# Redesigning a minibinder against an Actinomadura barstar-domain protein

Our target is a barstar (barnase inhibitor) domain-containing protein from Actinomadura.

Target sequence: MTSLPPWLTVTSDPAPAVVDGHACRTRAAFFREAARALKFPAHFGQNWDAFLDCLRDLDRPALIVVHADELLADEDPRQLAILFEILSEEELPTTLTASPGKLPTLHARLTAVLH

Starting minibinder: SEEEELSEEARELLAHLRRARAAMREGDYDAAEELVRELAGEFPEEAERMLEIIEAARRDPDYPEGYVIKFSFAMQRLLKSPRGREIMRGVRRQ

Backbone model:
Amino acid sequence: MTSLPPWLTVTSDPAPAVVDGHACRTRAAFFREAARALKFPAHFGQNWDAFLDCLRDLDRPALIVVHADELLADEDPRQLAILFEILSEEELPTTLTASPGKLPTLHARLTAVLH
Amino acid sequence: SEEEELSEEARELLAHLRRARAAMREGDYDAAEELVRELAGEFPEEAERMLEIIEAARRDPDYPEGYVIKFSFAMQRLLKSPRGREIMRGVRRQ
Repeated sequence: MTSLPPWLTVTSDPAPAVVDGHACRTRAAFFREAARALKFPAHFGQNWDAFLDCLRDLDRPALIVVHADELLADEDPRQLAILFEILSEEELPTTLTASPGKLPTLHARLTAVLH
Repeated sequence: SEEEELSEEARELLAHLRRARAAMREGDYDAAEELVRELAGEFPEEAERMLEIIEAARRDPDYPEGYVIKFSFAMQRLLKSPRGREIMRGVRRQ
């Protein structure tokens, strides 16, 4: 590919879904925000196996989480572990962002759930 | 697509697997085990993996959602096996 500048990407991939961890501190809030951002059908069951089934129906989904240090932060840590197990198994491209001051918190949470 | 019509055999397999997953979700591991053992004739390796997941769930009752997800991964592997794909496509039999 010698015809495109390095700052420009042309792709047929859908744009990543963006969720705000600030609005996703609980399991229920995460399911609502993820369903909106990923465009899940209205019959989405609001549980983890329904979430997985819906992800598998999407065409090349990808996820960006802003304020990721707050994602599921009001839940038992095993809820975040379930989410990451799904993302890992599905190999769903995922980008987590947080302010620089929150990166140590985010890394600590990731270390606790990713082994 | 959503307009794709599934064969009766494909519908029965999906319903059977979903019933087993529902039993897992409810913590009814005896029912889940019974349903999985009914698949062992056609899916011996996949059923064995599912039985291992059920047994792990029995030993770790404080984390049921995690085992339902592992079970869902095993369901997908069963559907993607050579025999599972044959059923889901409705391939004509000789």

Everything we say about binding here comes from computed structures, with nothing measured.

## Round 1: R25E + D62E

We begin with two changes to the binder. R25, in helix 1, forms a salt bridge with the target's D49, while D62, in a loop, just grazes the target's R78.

The result is a predicted loss, so we keep the starting design. The variant has no reliable placement on the target. A glutamate facing D49 would turn attraction into repulsion, but we cannot separate that from the effect of D62E.

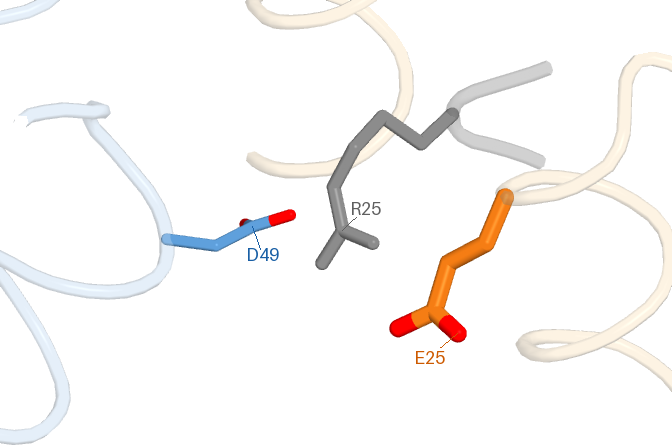
R25E beside D49, with the old side chain in gray, the new one in orange and the target's residue in blue. Each close-up shows one of several predicted models, with close polar atoms joined by dashes; a bond that most other predictions lack is treated as absent in the text.

## Round 2: Q76N

Next is Q76, in the binder's helix 4, which only brushes the target's R56.

Shortening it brings a predicted gain, and this variant becomes the current lead. N76 now rests against R56. Asparagine offers the same amide on a shorter stalk, which probably fits better beside the arginine.

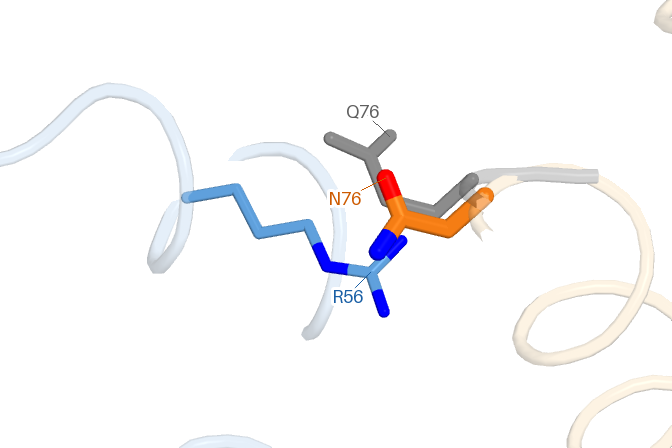
Q76N and the target's R56.

## Round 3: Y63N

The binder's loop residue Y63 lies against the target's R78 and I82. It also hydrogen bonds to Q79 and to the backbone of both R78 and Q79.

Predicted binding hardly moves, and the current lead stays. N63 keeps only the packing against R78, but the binder's D62 picks up a backbone hydrogen bond to that arginine. Perhaps this compensates; either way, the ring appears dispensable.

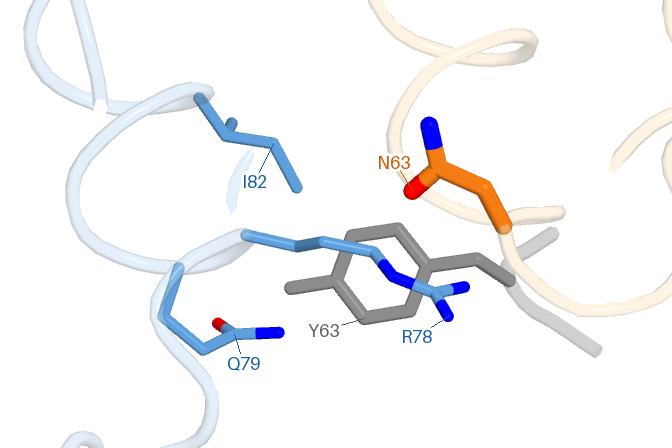
Y63N with the target's R78, Q79 and I82.

## Round 4: R25F

Back in helix 1, we exchange the arginine that pairs with the target's D49 for an aromatic ring.

We get a predicted loss and drop the change. F25 leans on the target's N47, the salt bridge is gone, and the binder's I69 loses touch with D49. Together with round 1, this suggests that position 25 needs its positive charge.

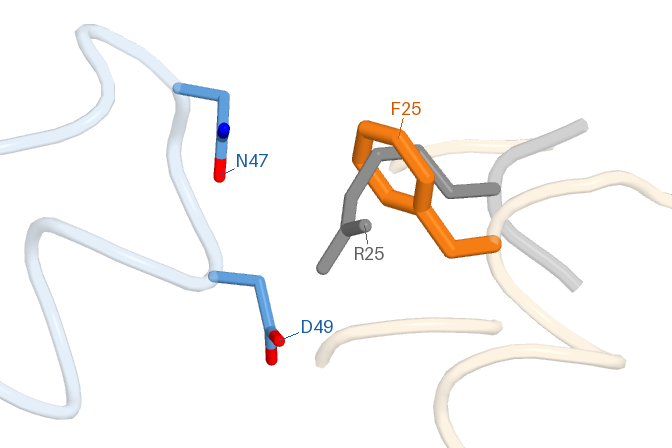
R25F with the target's N47 and D49.

## Round 5: Y63N + I69V

Here Y63N, at the loop contact with the target's R78, Q79 and I82, comes with a change in helix 4. There, I69 sits against the target's W48, D49 and I86.

The pair delivers a predicted gain, and both changes enter the current lead. The loop behaves as in round 3, while V69 holds on to W48 and I86 and lets go of D49. Since Y63N alone was neutral, the valine probably makes the difference, at least in this pairing. It may fit the hydrophobic surface without crowding the aspartate.

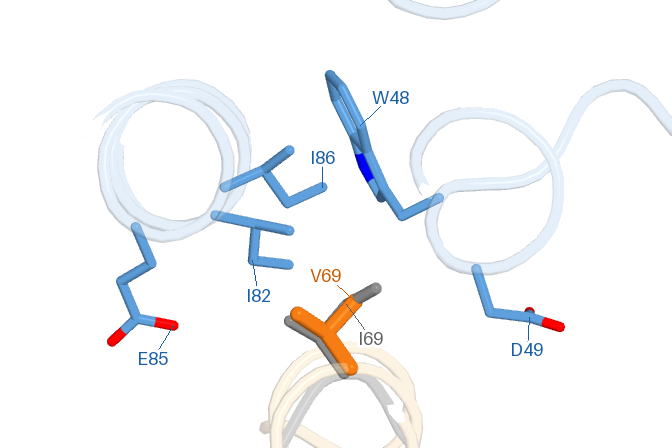
I69V among the target's W48, D49, I82, E85 and I86.

## Round 6: F73K

Further along helix 4, F73 nestles among the target's L52, E85, I86 and E89.

A large predicted loss follows, so the phenylalanine stays. The lysine variant finds no dependable binding arrangement. Although glutamates are nearby, a flexible, charged chain is probably a poor substitute for a ring covering L52 and I86.

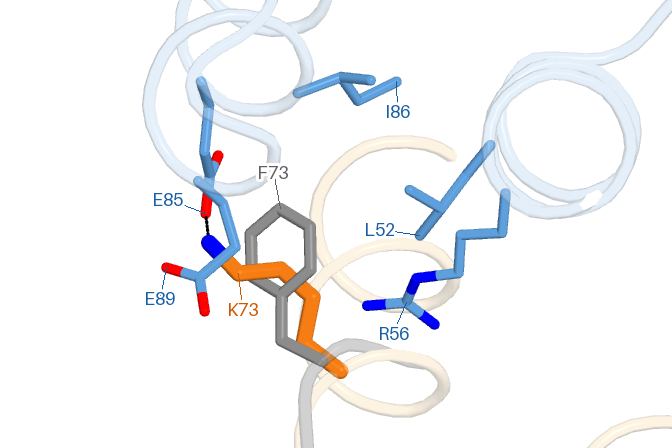
F73K with the target's L52, R56, E85, I86 and E89.

## Round 7: R21F

Now consider R21, in helix 1, which makes salt bridges to the target's D49 and D53.

This too is a large predicted loss, and we discard it. F21 touches D49, and the binder's S72 gains a hydrogen bond to the target's R56. Neither seems to replace a positive charge serving both aspartates.

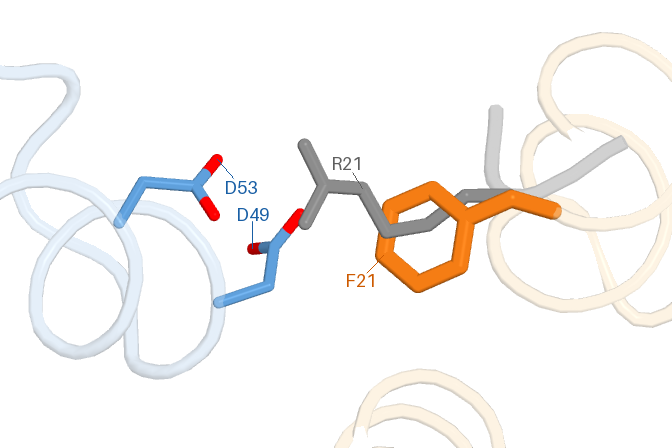
R21F facing the target's D49 and D53.

## Round 8: R77Y

R77, in helix 4, reaches the target's E89 through a salt bridge.

With tyrosine there, predicted binding is essentially unchanged, and we keep the arginine. Y77 makes no consistent contact with the target. The bridge apparently contributes little, perhaps because water competes for these charges.

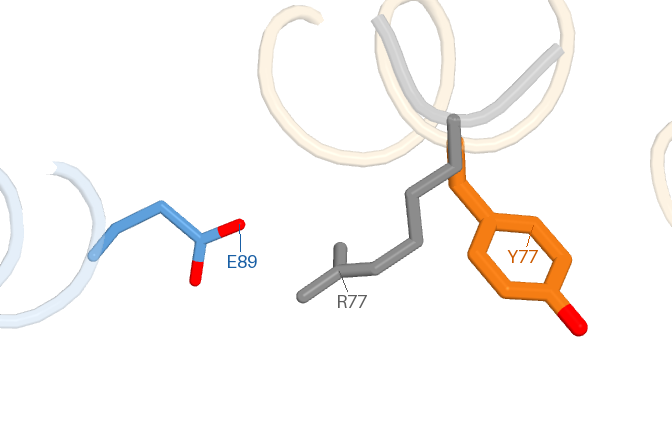
R77Y near the target's E89.

## Round 9: R21H + E65R

One change replaces the arginine bridging the target's D49 and D53. The other replaces E65, in helix 4, which pairs with the target's R27, lies against W48 and hydrogen bonds to Q79.

The combination suffers a large predicted loss and goes no further. Its position on the target is uncertain. Histidine is shorter than arginine and mostly neutral, and R65 would bring a like charge toward R27. Either change, or both, could be responsible.

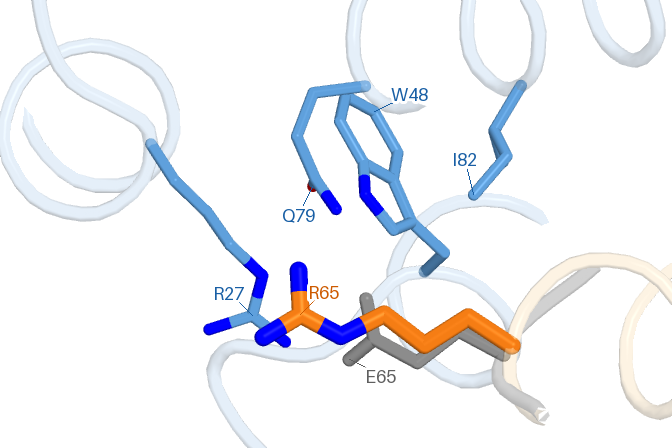
E65R with the target's R27, W48, Q79 and I82, with the variant laid onto the earlier design's pose.

## Round 10: D62S + E65D

In the loop, D62 hydrogen bonds to the target's R78 through the backbone. E65 still contacts the target's R27, W48 and Q79.

We see no real predicted gain or loss, and neither change is kept. S62 retains the backbone bond and adds a hydrogen bond to R78. D65 stays against W48 but loses R27 and Q79. The effects may cancel, or a negative charge may be useful here even without a direct bridge.

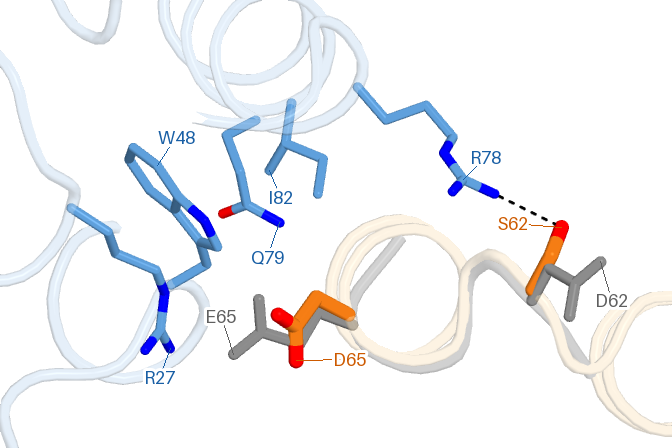
E65D and D62S with the target's R27, W48, R78, Q79 and I82.

## Round 11: V69A + S72M

Both changes fall in helix 4. V69 touches the target's W48 and I86, and S72 makes only glancing contact with its D49 and L52.

Together they cause a large predicted loss, leaving the current lead in place. No trustworthy complex emerges. Alanine might leave a gap, and methionine might be too bulky for the serine's space, but neither is tried alone.

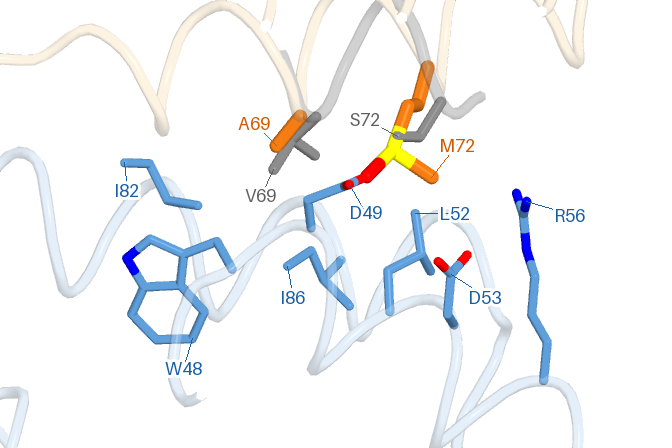
V69A and S72M with the target's W48, D49, L52, D53, R56, I82 and I86.

## Round 12: K80E

K80, also in helix 4, has no lasting contact with the target.

Reversing its charge produces a predicted gain, and K80E joins the current lead. E80 forms a salt bridge with the target's R56, and the binder's V69 now reaches the target's I82 as well. The likely lesson is that a residue making no contact can still be within reach of a charged partner.

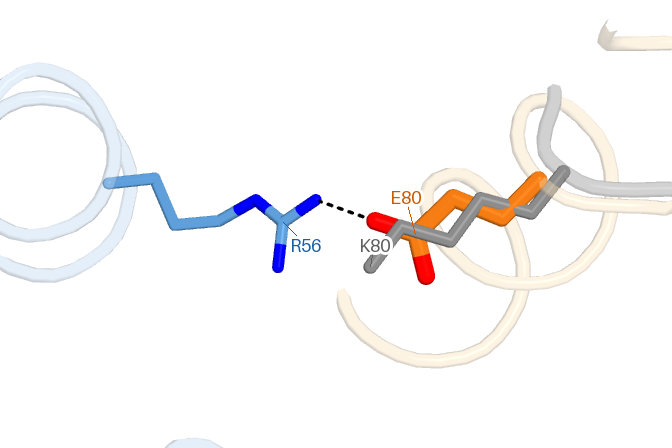
K80E and the target's R56.

## Round 13: R49A

The binder's R49 sits in helix 3, without regular contact with the target.

The prediction comes out level, so we retain R49. Alanine makes no steady contact either, as we would expect away from the interface.

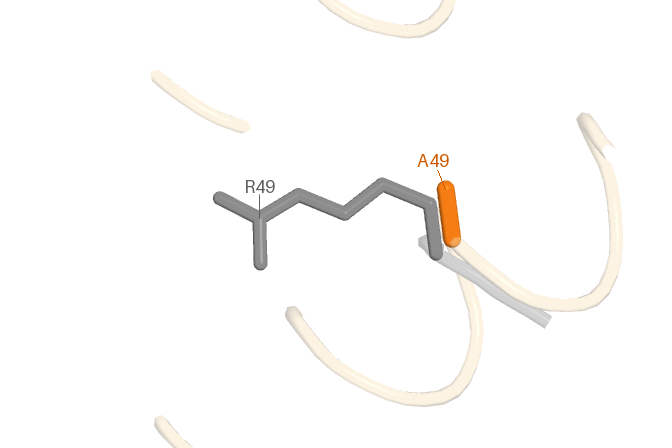
R49A, with no target residue close enough to draw.

## Round 14: H16Q + V91A

H16 lies in the binder's helix 1 and V91 in a loop near its C-terminus. Neither consistently touches the target.

Predicted binding holds steady, and we carry neither change forward. The replacements also stay clear of the target, which probably explains the indifference.

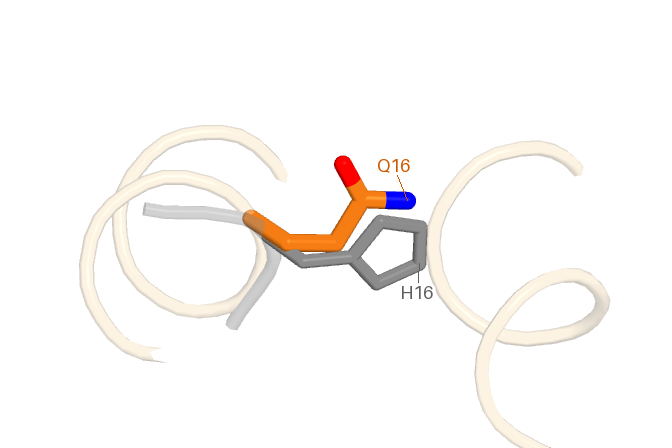
H16Q, with no target residue near enough to show.

## Round 15: V91A

Now the same loop valine, still without a partner on the target, is changed by itself.

Again the prediction barely shifts, and the valine stays. A91 gains no contact, which suggests that round 14 was not hiding opposing effects.

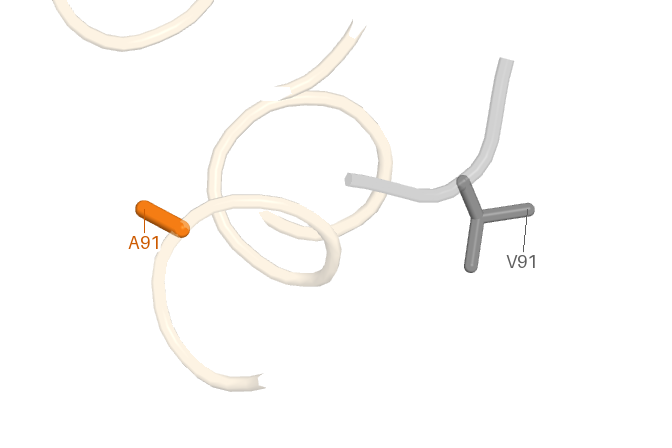
V91A, with the old binder laid onto the new pose and no target residue close enough to draw.

## Round 16: E65L

In the current lead, E65 forms a salt bridge with the target's R27, rests on W48 and hydrogen bonds to that tryptophan's backbone.

Leucine gives a large predicted loss and is set aside. L65 keeps only the packing on W48. Yet aspartate kept just that contact in round 10 and was tolerated alongside D62S. So the bridge alone may not explain the loss; a negative, polar group near R27 may be what counts.

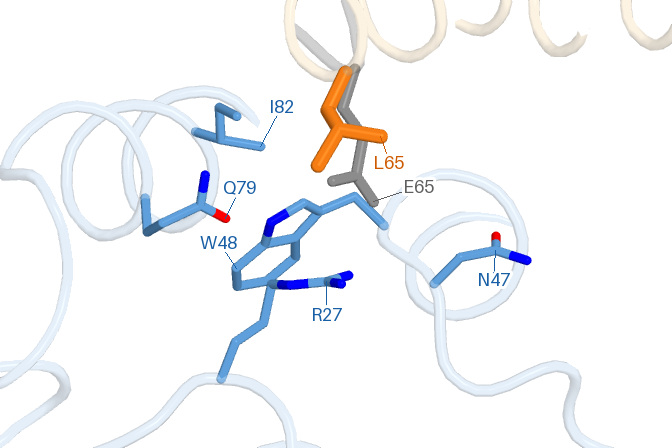
E65L with the target's R27, N47, W48, Q79 and I82.

## The final design

The best design overall comes from round 12 and carries Y63N + I69V + Q76N + K80E. It shows a large predicted gain over the start, with a confidently modelled interface.

Final sequence: SEEEELSEEARELLAHLRRARAAMREGDYDAAEELVRELAGEFPEEAERMLEIIEAARRDPDNPEGYVVKFSFAMNRLLESPRGREIMRGVRRQ

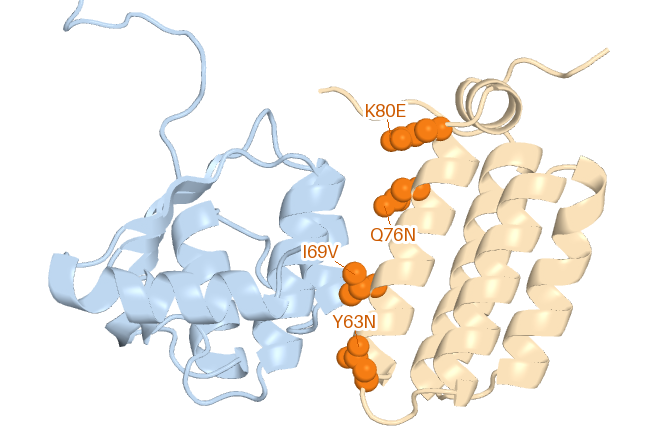
The final complex, with the target in pale blue, the binder in pale orange and the side chains that differ from the start as orange spheres.

## What this target wants

The predictions favor a hydrophobic core on the binder's helix 4, flanked by matched charges. That means phenylalanine at 73 over the target's L52 and I86, and a compact valine at 69 against its W48, I82 and I86.

In helix 1, they favor arginines at 21 and 25, facing the target's acidic D49 and D53. They also favor an acid at 65 near its R27, with asparagine at 76 and glutamate at 80 meeting its R56.

The binder's positions 63 and 77 look more forgiving, and changes at 16, 49 and 91 make little predicted difference. Its V68 and K70 contact the target's D49 and E85, respectively, but remain untested.

The predictions argue against removing the positive charge at 21 or 25, putting leucine at 65 or lysine at 73, and shrinking 69 while enlarging 72.